The target is human riboflavin kinase.

Target sequence: MRHLPYFCRGQVVRGFGRGSKQLGIPTANFPEQVVDNLPADISTGIYYGWASVGSGDVHKMVVSIGWNPYYKNTKKSMETHIMHTFKEDFYGEILNVAIVGYLRPEKNFDSLESLISAIQGDIEEAKKRLELPEHLKIKEDNFFQVSKSKIMNGH

Starting minibinder sequence: MSEEDKKVKKELEKLANKMIKLYKEIKAGKGDIKKKYKELRKNIKKFVKILKENGYDDLVKIIMKSGSDEEEERLKAQGLMAYELFVYVIKKQ

In silico complex, binder last:
């Protein structure tokens, strides 16, 4: 993908959804403004990359970029699953995301079993691909380092 | 669990049970199939509305993306998905 890696950050505006949390795949949401600013040539689909919360550690993640059915498919949606178990919800924290690769198009599913199987497969494939040297170097990118540094605030 | 939460869960259960019954009857070719699809659509809409009002927006997206663009296949998939999400996610809370 010519436009990857793509970096974005924003304040988490909603906590985990009740359903995705119970399914064991909690997702975090960016402000609508952050999602609206996605480049037009980042198509819908399942992507993988790196994420951190505030000044915390950088973790593997998958993100689903799709059309939001609440807006008659005129607005994109972005749902990020960080591969780390947080002790508590991080509503109001800054979410830092680097999208580094594309896994697949979105799929429609006829059963809950097939949906969960696909998501688990995405997680396993993302974990594998994120061990590639070109993706590991993005984990150490200055983007994540400045979120941890007071020099970022020093102007 | 609050009394309001118990009431919501009971209404979702009633709708989920209707949807799986309609799904099975449609699959078996039993009775007036077009009428059963109409009723299935009505129950899916009610179920989704309650989910939106109760913090289950993520499950609504799963249901709405189930099946294909063909309406009858979509309604069957959505009804089955809604029932499964009730049984394996909502009921267990």
């Amino acid at each position: 993908m010519r436009h990857l890696p793509y970096f974005c950050r924003g304040q988490v505006v909603r906590g985990f959804g009740r359903g995705s949390k119970q399914l064991g795949i909690p997702t975090a949401n960016f402000p609508e403004q952050v999602v609206d600013n996605l480049p037009a040539d980042i198509s819908t689909g399942i992507y993988y990359g790196w994420a951190s919360v505030g000044s915390g550690d950088v973790h593997k993640m998958v993100v689903s970029i799709g059309w939001n059915p609440y807006y008659k498919n005129t607005k994109k949606s972005m749902e990020t699953h960080i591969m780390h178990t947080f002790k508590e919800d991080f509503y109001g924290e800054i979410l830092n995301v680097a999208i580094v690769g594309y896994l697949r198009p979105e799929k429609n599913f006829d059963s809950l079993e097939s949906l969960i199987s696909a998501i688990q497969g995405d997680i396993e494939e993302a974990k594998k691909r994120l061990e590639l040297p070109e993706h590991l170097k993005i984990k150490e990118d200055n983007f994540f380092q400045v979120s941890k540094s007071k020099i970022m605030n020093g102007h | 669990m609050s009394e309001e939460d118990k009431k919501v869960k009971k209404e979702l259960e009633k709708l989920a049970n209707k949807m799986i019954k309609l799904y099975k009857e449609i699959k078996a070719g039993k009775g007036d199939i077009k009428k059963k699809y109409k009723e299935l659509r009505k129950n899916i809409k009610k179920f989704v509305k309650i989910l939106k009002e109760n913090g289950y927006d993520d499950l609504v997206k799963i249901i709405m993306k189930s099946g294909s663009d063909e309406e009858e296949e979509r309604l069957k998939a959505q009804g089955l998905m809604a029932y499964e999400l009730f049984v394996y996610v909502i009921k267990k809370q």

Nothing here is measured: all structures and effects on binding are computational predictions.

## Mutant 1: position 66

Swapping binder Ser66 to Ala leaves predicted binding about the same. Either side chain only grazes the target's Phe109 from this loop, so the hydroxyl seems to matter little. The starting design remains the template, the running best on which each mutant is built.

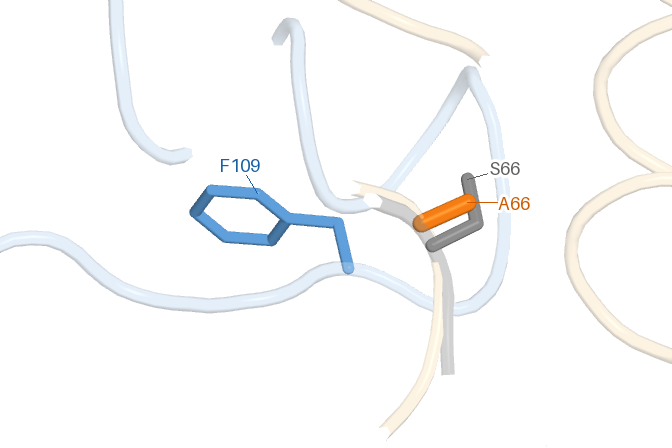
Ser66 to Ala beside target Phe109, with the old side chain gray, the new one orange and the target blue. In every panel, a dashed line is a polar contact in that particular model; the discussion ignores those that don't recur across predictions.

## Mutant 2: positions 19 and 52

Met19 to Ile with Lys52 to Glu is level with the template by the score. Position 19, in helix 1, makes no lasting target contact. In helix 2, Glu52 hydrogen-bonds to the target's Tyr70 where lysine packed against it, possibly an even trade. Neither swap is kept.

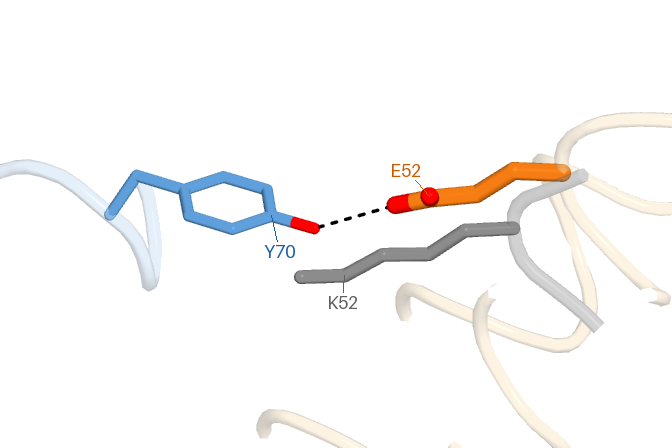
Lys52 to Glu beside target Tyr70.

## Mutant 3: positions 54 and 64

With Asn54 to Asp and Met64 to Gly, the design is about as likely to bind, by the model. Asp54 keeps a backbone hydrogen bond to target Arg18 and adds a salt bridge, while Gly64 gives up helix 3 packing against target Pro69. Gain and loss may cancel, and the template stands.

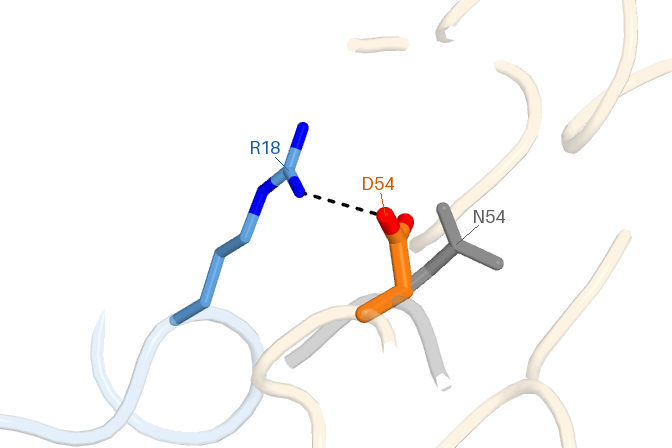
Asn54 to Asp beside target Arg18.

## Mutant 4: positions 54, 56 and 57

Asn54 to Gly, Tyr56 to Asp and Asp57 to Tyr are together predicted to impair binding severely. In the template, this turn between helices 2 and 3 hydrogen-bonds to target Arg18 and Tyr70. Losing those anchors is a plausible cause, but the mutant cannot be placed reliably, so its contacts are unknown. It is dropped.

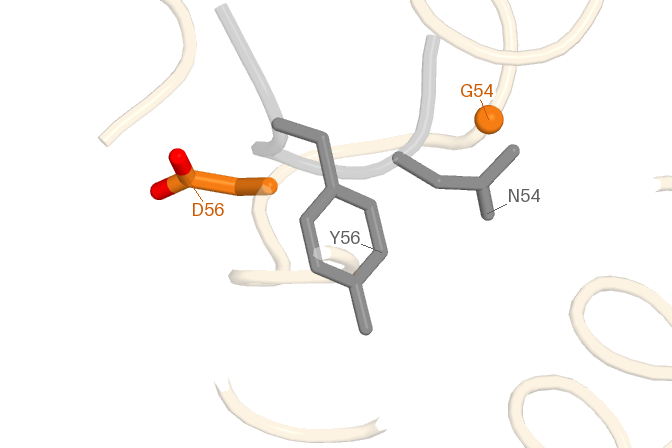
Tyr56 to Asp and Asn54 to Gly, with the old binder overlaid on the new pose and no target residue near enough to draw.

## Mutant 5: positions 40, 57 and 61

Leu40 to Met, Asp57 to Glu and Lys61 to Pro make no clear difference by the score. Position 40 has no steady partner. Glu57 loses the hydrogen bond to target Tyr70, and Pro61 loses both the packing against target Pro69 and the salt bridge to Glu79. The contacts do not explain this tolerance. The template is unchanged.

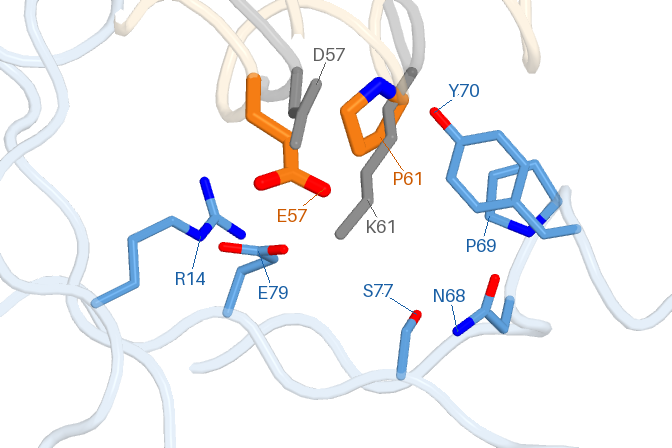
Lys61 to Pro and Asp57 to Glu near target Arg14, Pro69, Tyr70 and Glu79.

## Mutant 6: positions 65 and 77

Lys65 to Trp with Ala77 to Ile is far inferior by the score and is discarded. In helix 3, Trp65 abandons a salt bridge to target Glu106 and lies along target Gly66 through Pro69. In helix 4, Ile77 presses a hydrophobic group against target Asp110. Either could be costly on such polar surface.

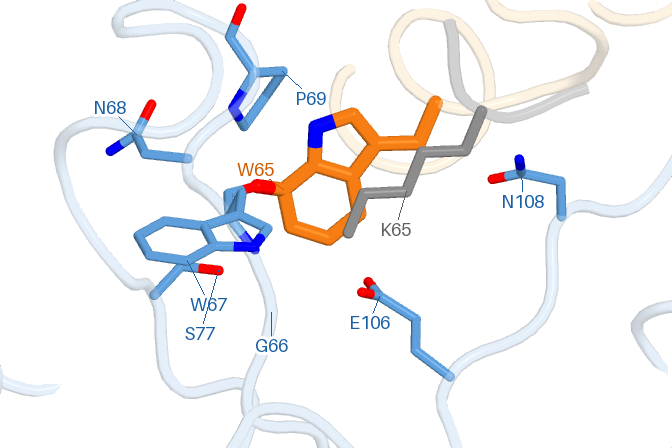
Lys65 to Trp near target Gly66 through Pro69 and Glu106.

## Mutant 7: positions 65 and 92

Pairing Lys65 to Trp with Lys92 to Asn has little predicted effect on binding. The binder shifts, however: Trp65 now meets target Ile46, Val62 through Ser64 and Ile119, and hydrogen-bonds to Asp122, while hydrogen bonds to target Arg18 are lost. Asn92 loses a faint contact with target Gln22. The new pose may accommodate the large ring better, but neither swap is retained.

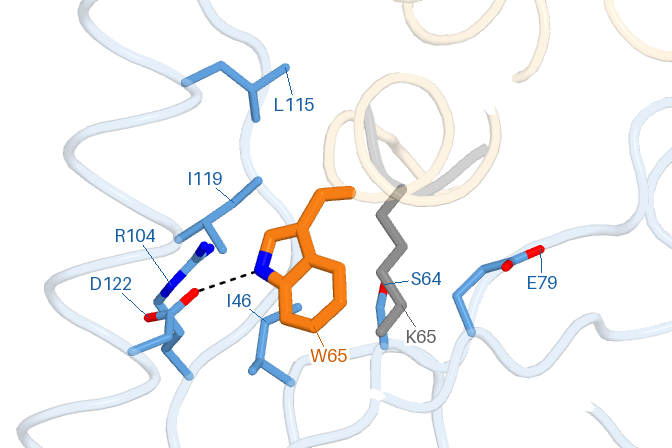
Lys65 to Trp near target Ile46, Ser64, Ile119 and Asp122, with the old binder overlaid on the new pose.

## Mutant 8: positions 61, 66 and 80

Lys61 to Arg, Ser66 to Ala and Leu80 to Lys are predicted to improve binding. Arg61 keeps the salt bridge to target Glu79 and now packs against that residue instead of Pro69. Lys80, in helix 4, brushes target Asp110 and Ser111, where positive charge may suit better than leucine. Ala66 was neutral alone, which points toward the other two without separating them. This mutant becomes the template.

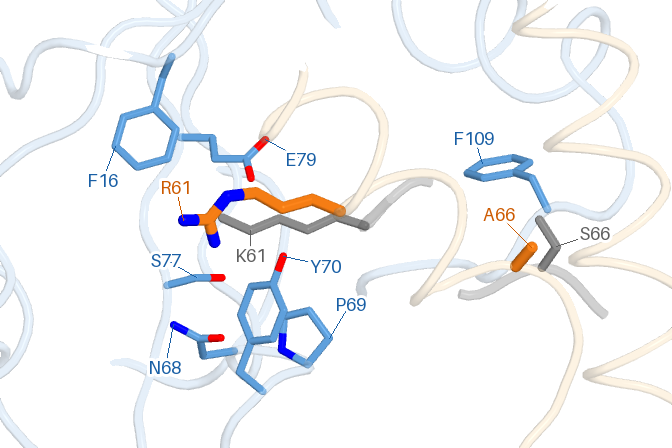
Lys61 to Arg and Ser66 to Ala near target Pro69, Glu79 and Phe109.

## Mutant 9: positions 60 and 80

Val60 to Ile with Lys80 to Ala is less likely to bind, by the model. Ile60 rests against target Tyr70 as valine did, whereas Ala80 no longer reaches target Asp110. The missing charge may be responsible, though extra bulk at 60 could be too. Both swaps are dropped.

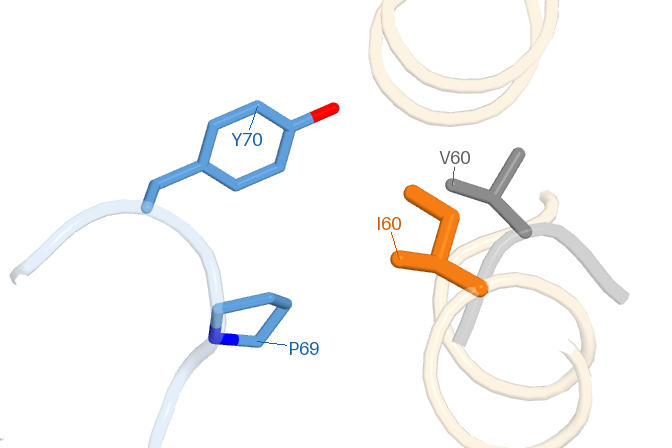
Val60 to Ile beside target Pro69 and Tyr70.

## Mutant 10: positions 65 and 73

By the score, Lys65 to Arg with Glu73 to Lys roughly ties the template. Arg65 leaves target Glu106 for Glu79, packs against Pro69, and hydrogen-bonds to Ser77 and the Trp67 backbone. Binder Lys73 removes a negative charge near target Asp110. These contacts look favorable, yet bring no evident gain, and the template stays.

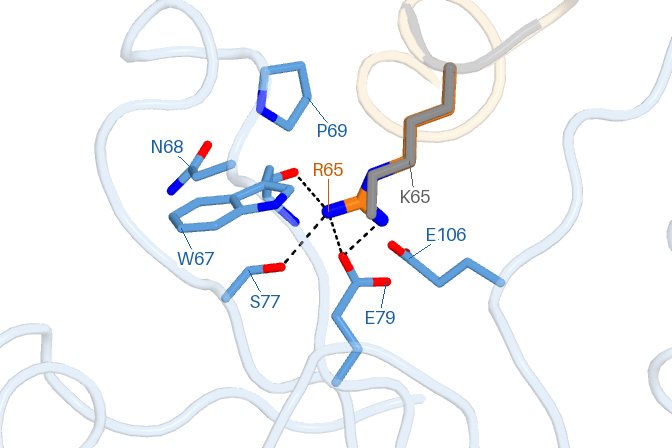
Lys65 to Arg among target Trp67, Pro69, Ser77, Glu79 and Glu106.

## Mutant 11: positions 59 and 65

Leu59 to Met plus Lys65 to Leu is predicted to impair binding. Met59 still covers target Gly19, but Leu65 cannot pair with target Glu106, and binder Arg61 rearranges, losing its salt bridge to target Glu79. Weaker charge pairing is a likely cause. The mutant is set aside.

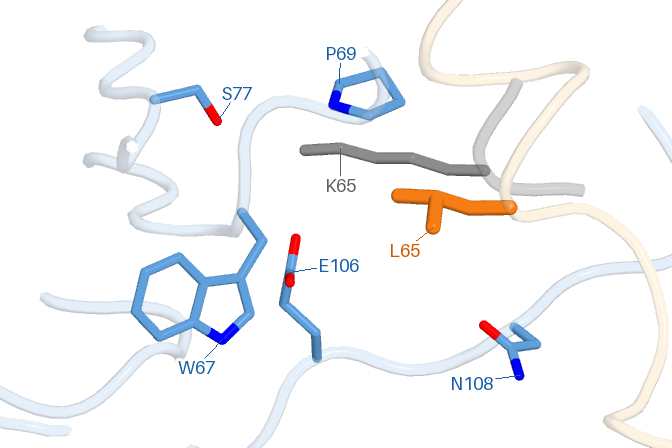
Lys65 to Leu near target Trp67, Glu106 and Asn108.

## Mutant 12: position 92

Lys92 to Pro is about as likely to bind as the template, by the model. Both residues merely skim target Gln22. Proline usually disrupts helices, but at the very end of helix 4 there is probably little to disturb. Lys92 stays.

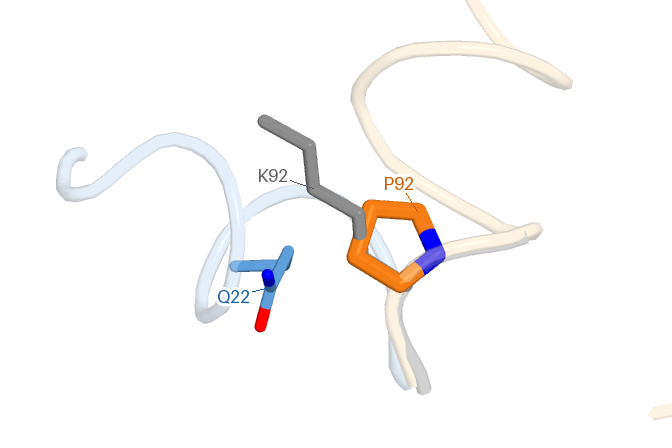
Lys92 to Pro beside target Gln22.

## Mutant 13: positions 61 and 80

Arg61 to Ser with Lys80 to Leu is inferior by the score. Serine still hydrogen-bonds to target Glu79 but offers neither the salt bridge nor the packing, and Leu80 removes the charge near target Asp110. Both losses fit a preference for basic residues facing these acids, though their shares are unresolved. Neither swap carries forward.

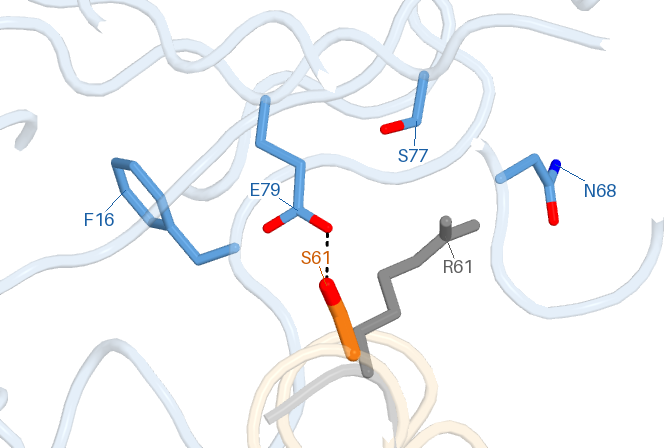
Arg61 to Ser near target Phe16, Asn68, Ser77 and Glu79.

## Mutant 14: positions 65 and 88

Lys65 to Arg with Tyr88 to Ala is slightly superior by the score. Arg65 again reaches target Glu79, Ser77 and the Trp67 backbone, its guanidinium group serving several acceptors at once. Ala88 surrenders helix 4 packing against target Leu112. Since Arg65 brought no gain in mutant 10, it cannot take sole credit. Both swaps enter the template.

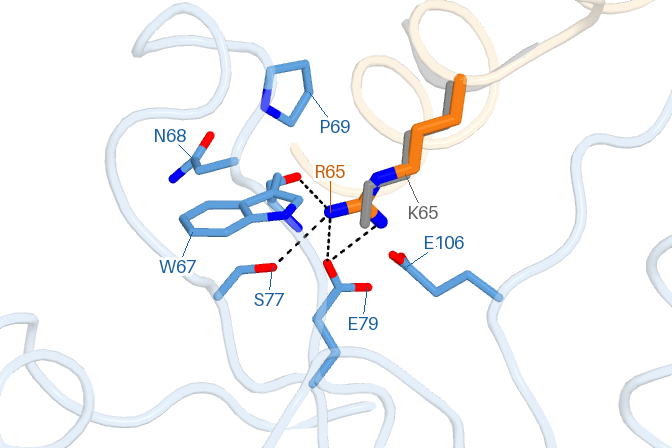
Lys65 to Arg with target Trp67, Ser77, Glu79 and Glu106.

## Mutant 15: positions 68 and 73

Ser68 to Gly and Glu73 to Lys are predicted to improve binding slightly. Loop residue 68 only grazes target Asn108 before and after, while Lys73 comes just within reach of target Asp110. Loop flexibility or charge attraction might help, but no firm new contact explains the result. The template takes both.

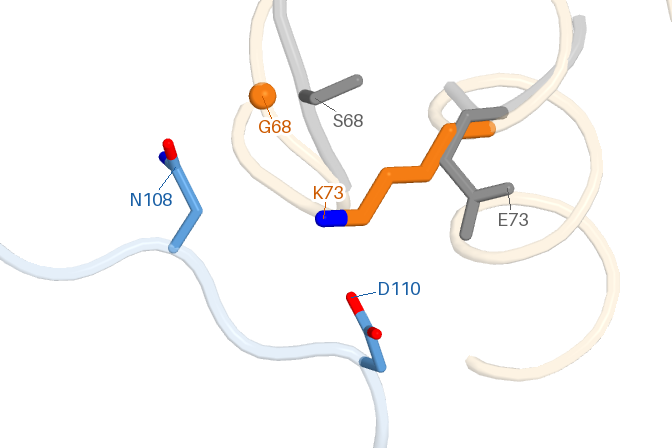
Ser68 to Gly and Glu73 to Lys near target Asn108 and Asp110.

## Mutant 16: positions 65 and 88

With Arg65 to Trp and Ala88 to Glu, the design is far less likely to bind, by the model. Trp65 lies along target Gly66 through Pro69, as in mutant 6, forfeiting the bonds to Glu79, Ser77 and Trp67. Glu88 gains a backbone hydrogen bond to target Gln22 but sets an acid against hydrophobic Leu112. Both swaps may contribute, and neither is kept.

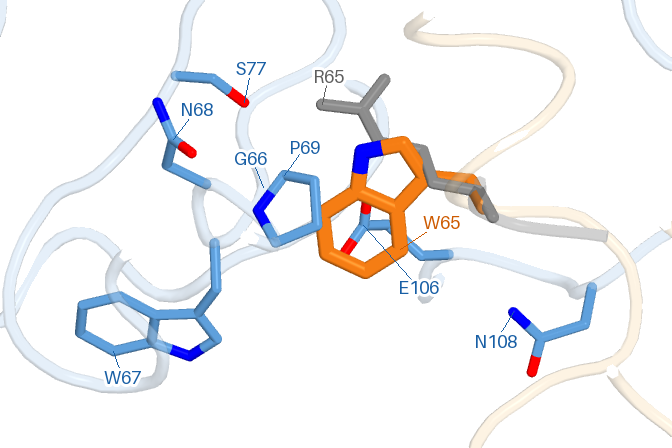
Arg65 to Trp near target Gly66 through Pro69, Ser77 and Asn108.

## Mutant 17: position 55

Gly55 to Asp is superior by the score. Glycine, in the loop between helices 2 and 3, hardly contacted target Arg18. Aspartate packs against target Arg14 and forms a salt bridge with it, while binder Asp58 gains a hydrogen bond to the target's Arg18 backbone. This lone swap earns the credit, probably through charge pairing, and joins the template.

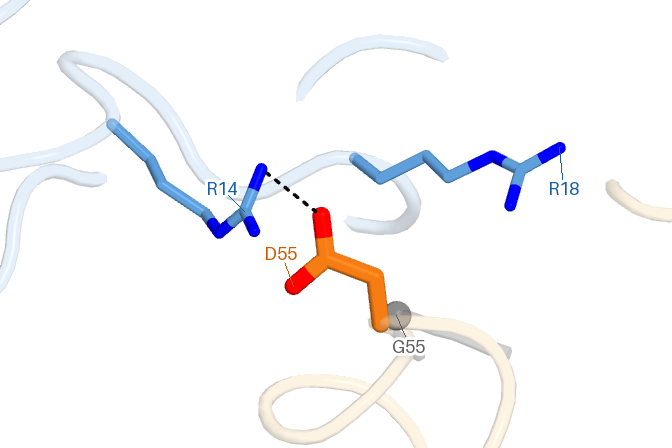
Gly55 to Asp beside target Arg14 and Arg18.

## Mutant 18: positions 61 and 65

Arg61 to Lys with Arg65 to Lys is predicted to impair binding. Lys61 preserves the contacts with target Pro69 and Glu79, but Lys65 returns to target Glu106, leaving Trp67, Pro69, Ser77 and Glu79. Charge is unchanged, so arginine's reach and multiple hydrogen bonds appear to matter. The template keeps both arginines.

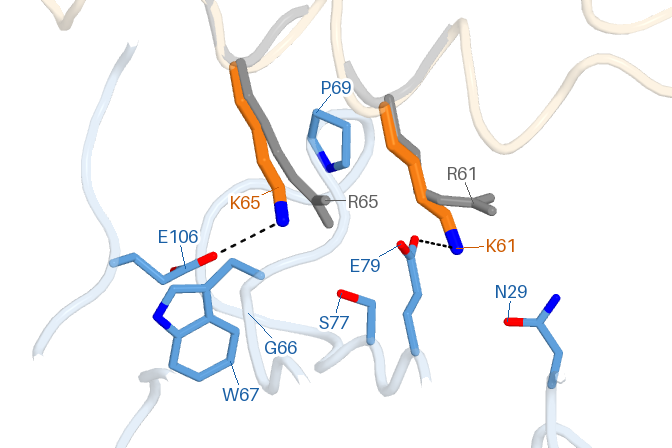
Arg61 to Lys and Arg65 to Lys near target Trp67, Pro69, Ser77, Glu79 and Glu106.

## The final design

Mutant 17 is the overall best, far superior to the start by the score and with a confidently predicted interface. It carries Gly55 to Asp, Lys61 to Arg, Lys65 to Arg, Ser66 to Ala, Ser68 to Gly, Glu73 to Lys, Leu80 to Lys and Tyr88 to Ala.

Final sequence: MSEEDKKVKKELEKLANKMIKLYKEIKAGKGDIKKKYKELRKNIKKFVKILKENDYDDLVRIIMRAGGDEEEKRLKAQGKMAYELFVAVIKKQ

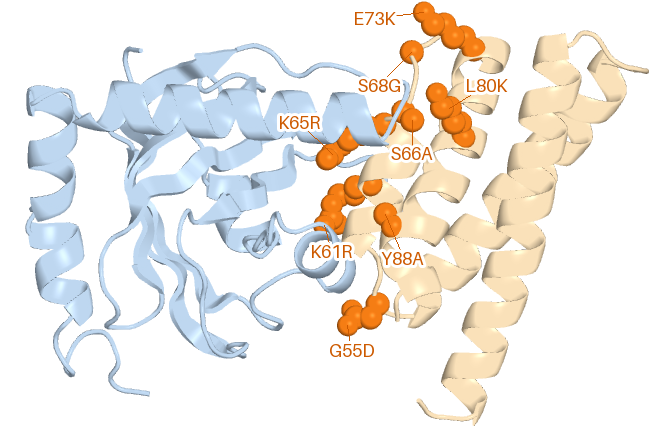
The final complex, with the target pale blue, the binder pale orange and side chains that differ from the start as orange spheres.

## What this target wants

The predictions favor matching charge locally. Binder position 55 favors aspartate, facing target Arg14. Positions 61 and 65, taken together, favor arginine around target Glu79. Lysine at 80, and less certainly at 73, appears to suit target Asp110, though neither is tested alone.

Around these, the modelled interface uses binder Asn54, Tyr56 and Asp58 to hydrogen-bond to the target's Arg18 to Ser20 stretch. Binder Asp57, Val60 and Met64 hold target Pro69 and Tyr70, while hydrophobic Ile62, Met81, Leu85 and Val89 cover target Leu23, Leu112 and Leu115. Many of these positions are never varied, so their importance is inferred from contacts.

The predictions argue against remodelling the 54 to 57 turn wholesale, stripping the basic residues from 61 and 80, or putting leucine or tryptophan at 65, where tryptophan is tolerated only with a shifted pose. Each of these warnings rests on combined swaps.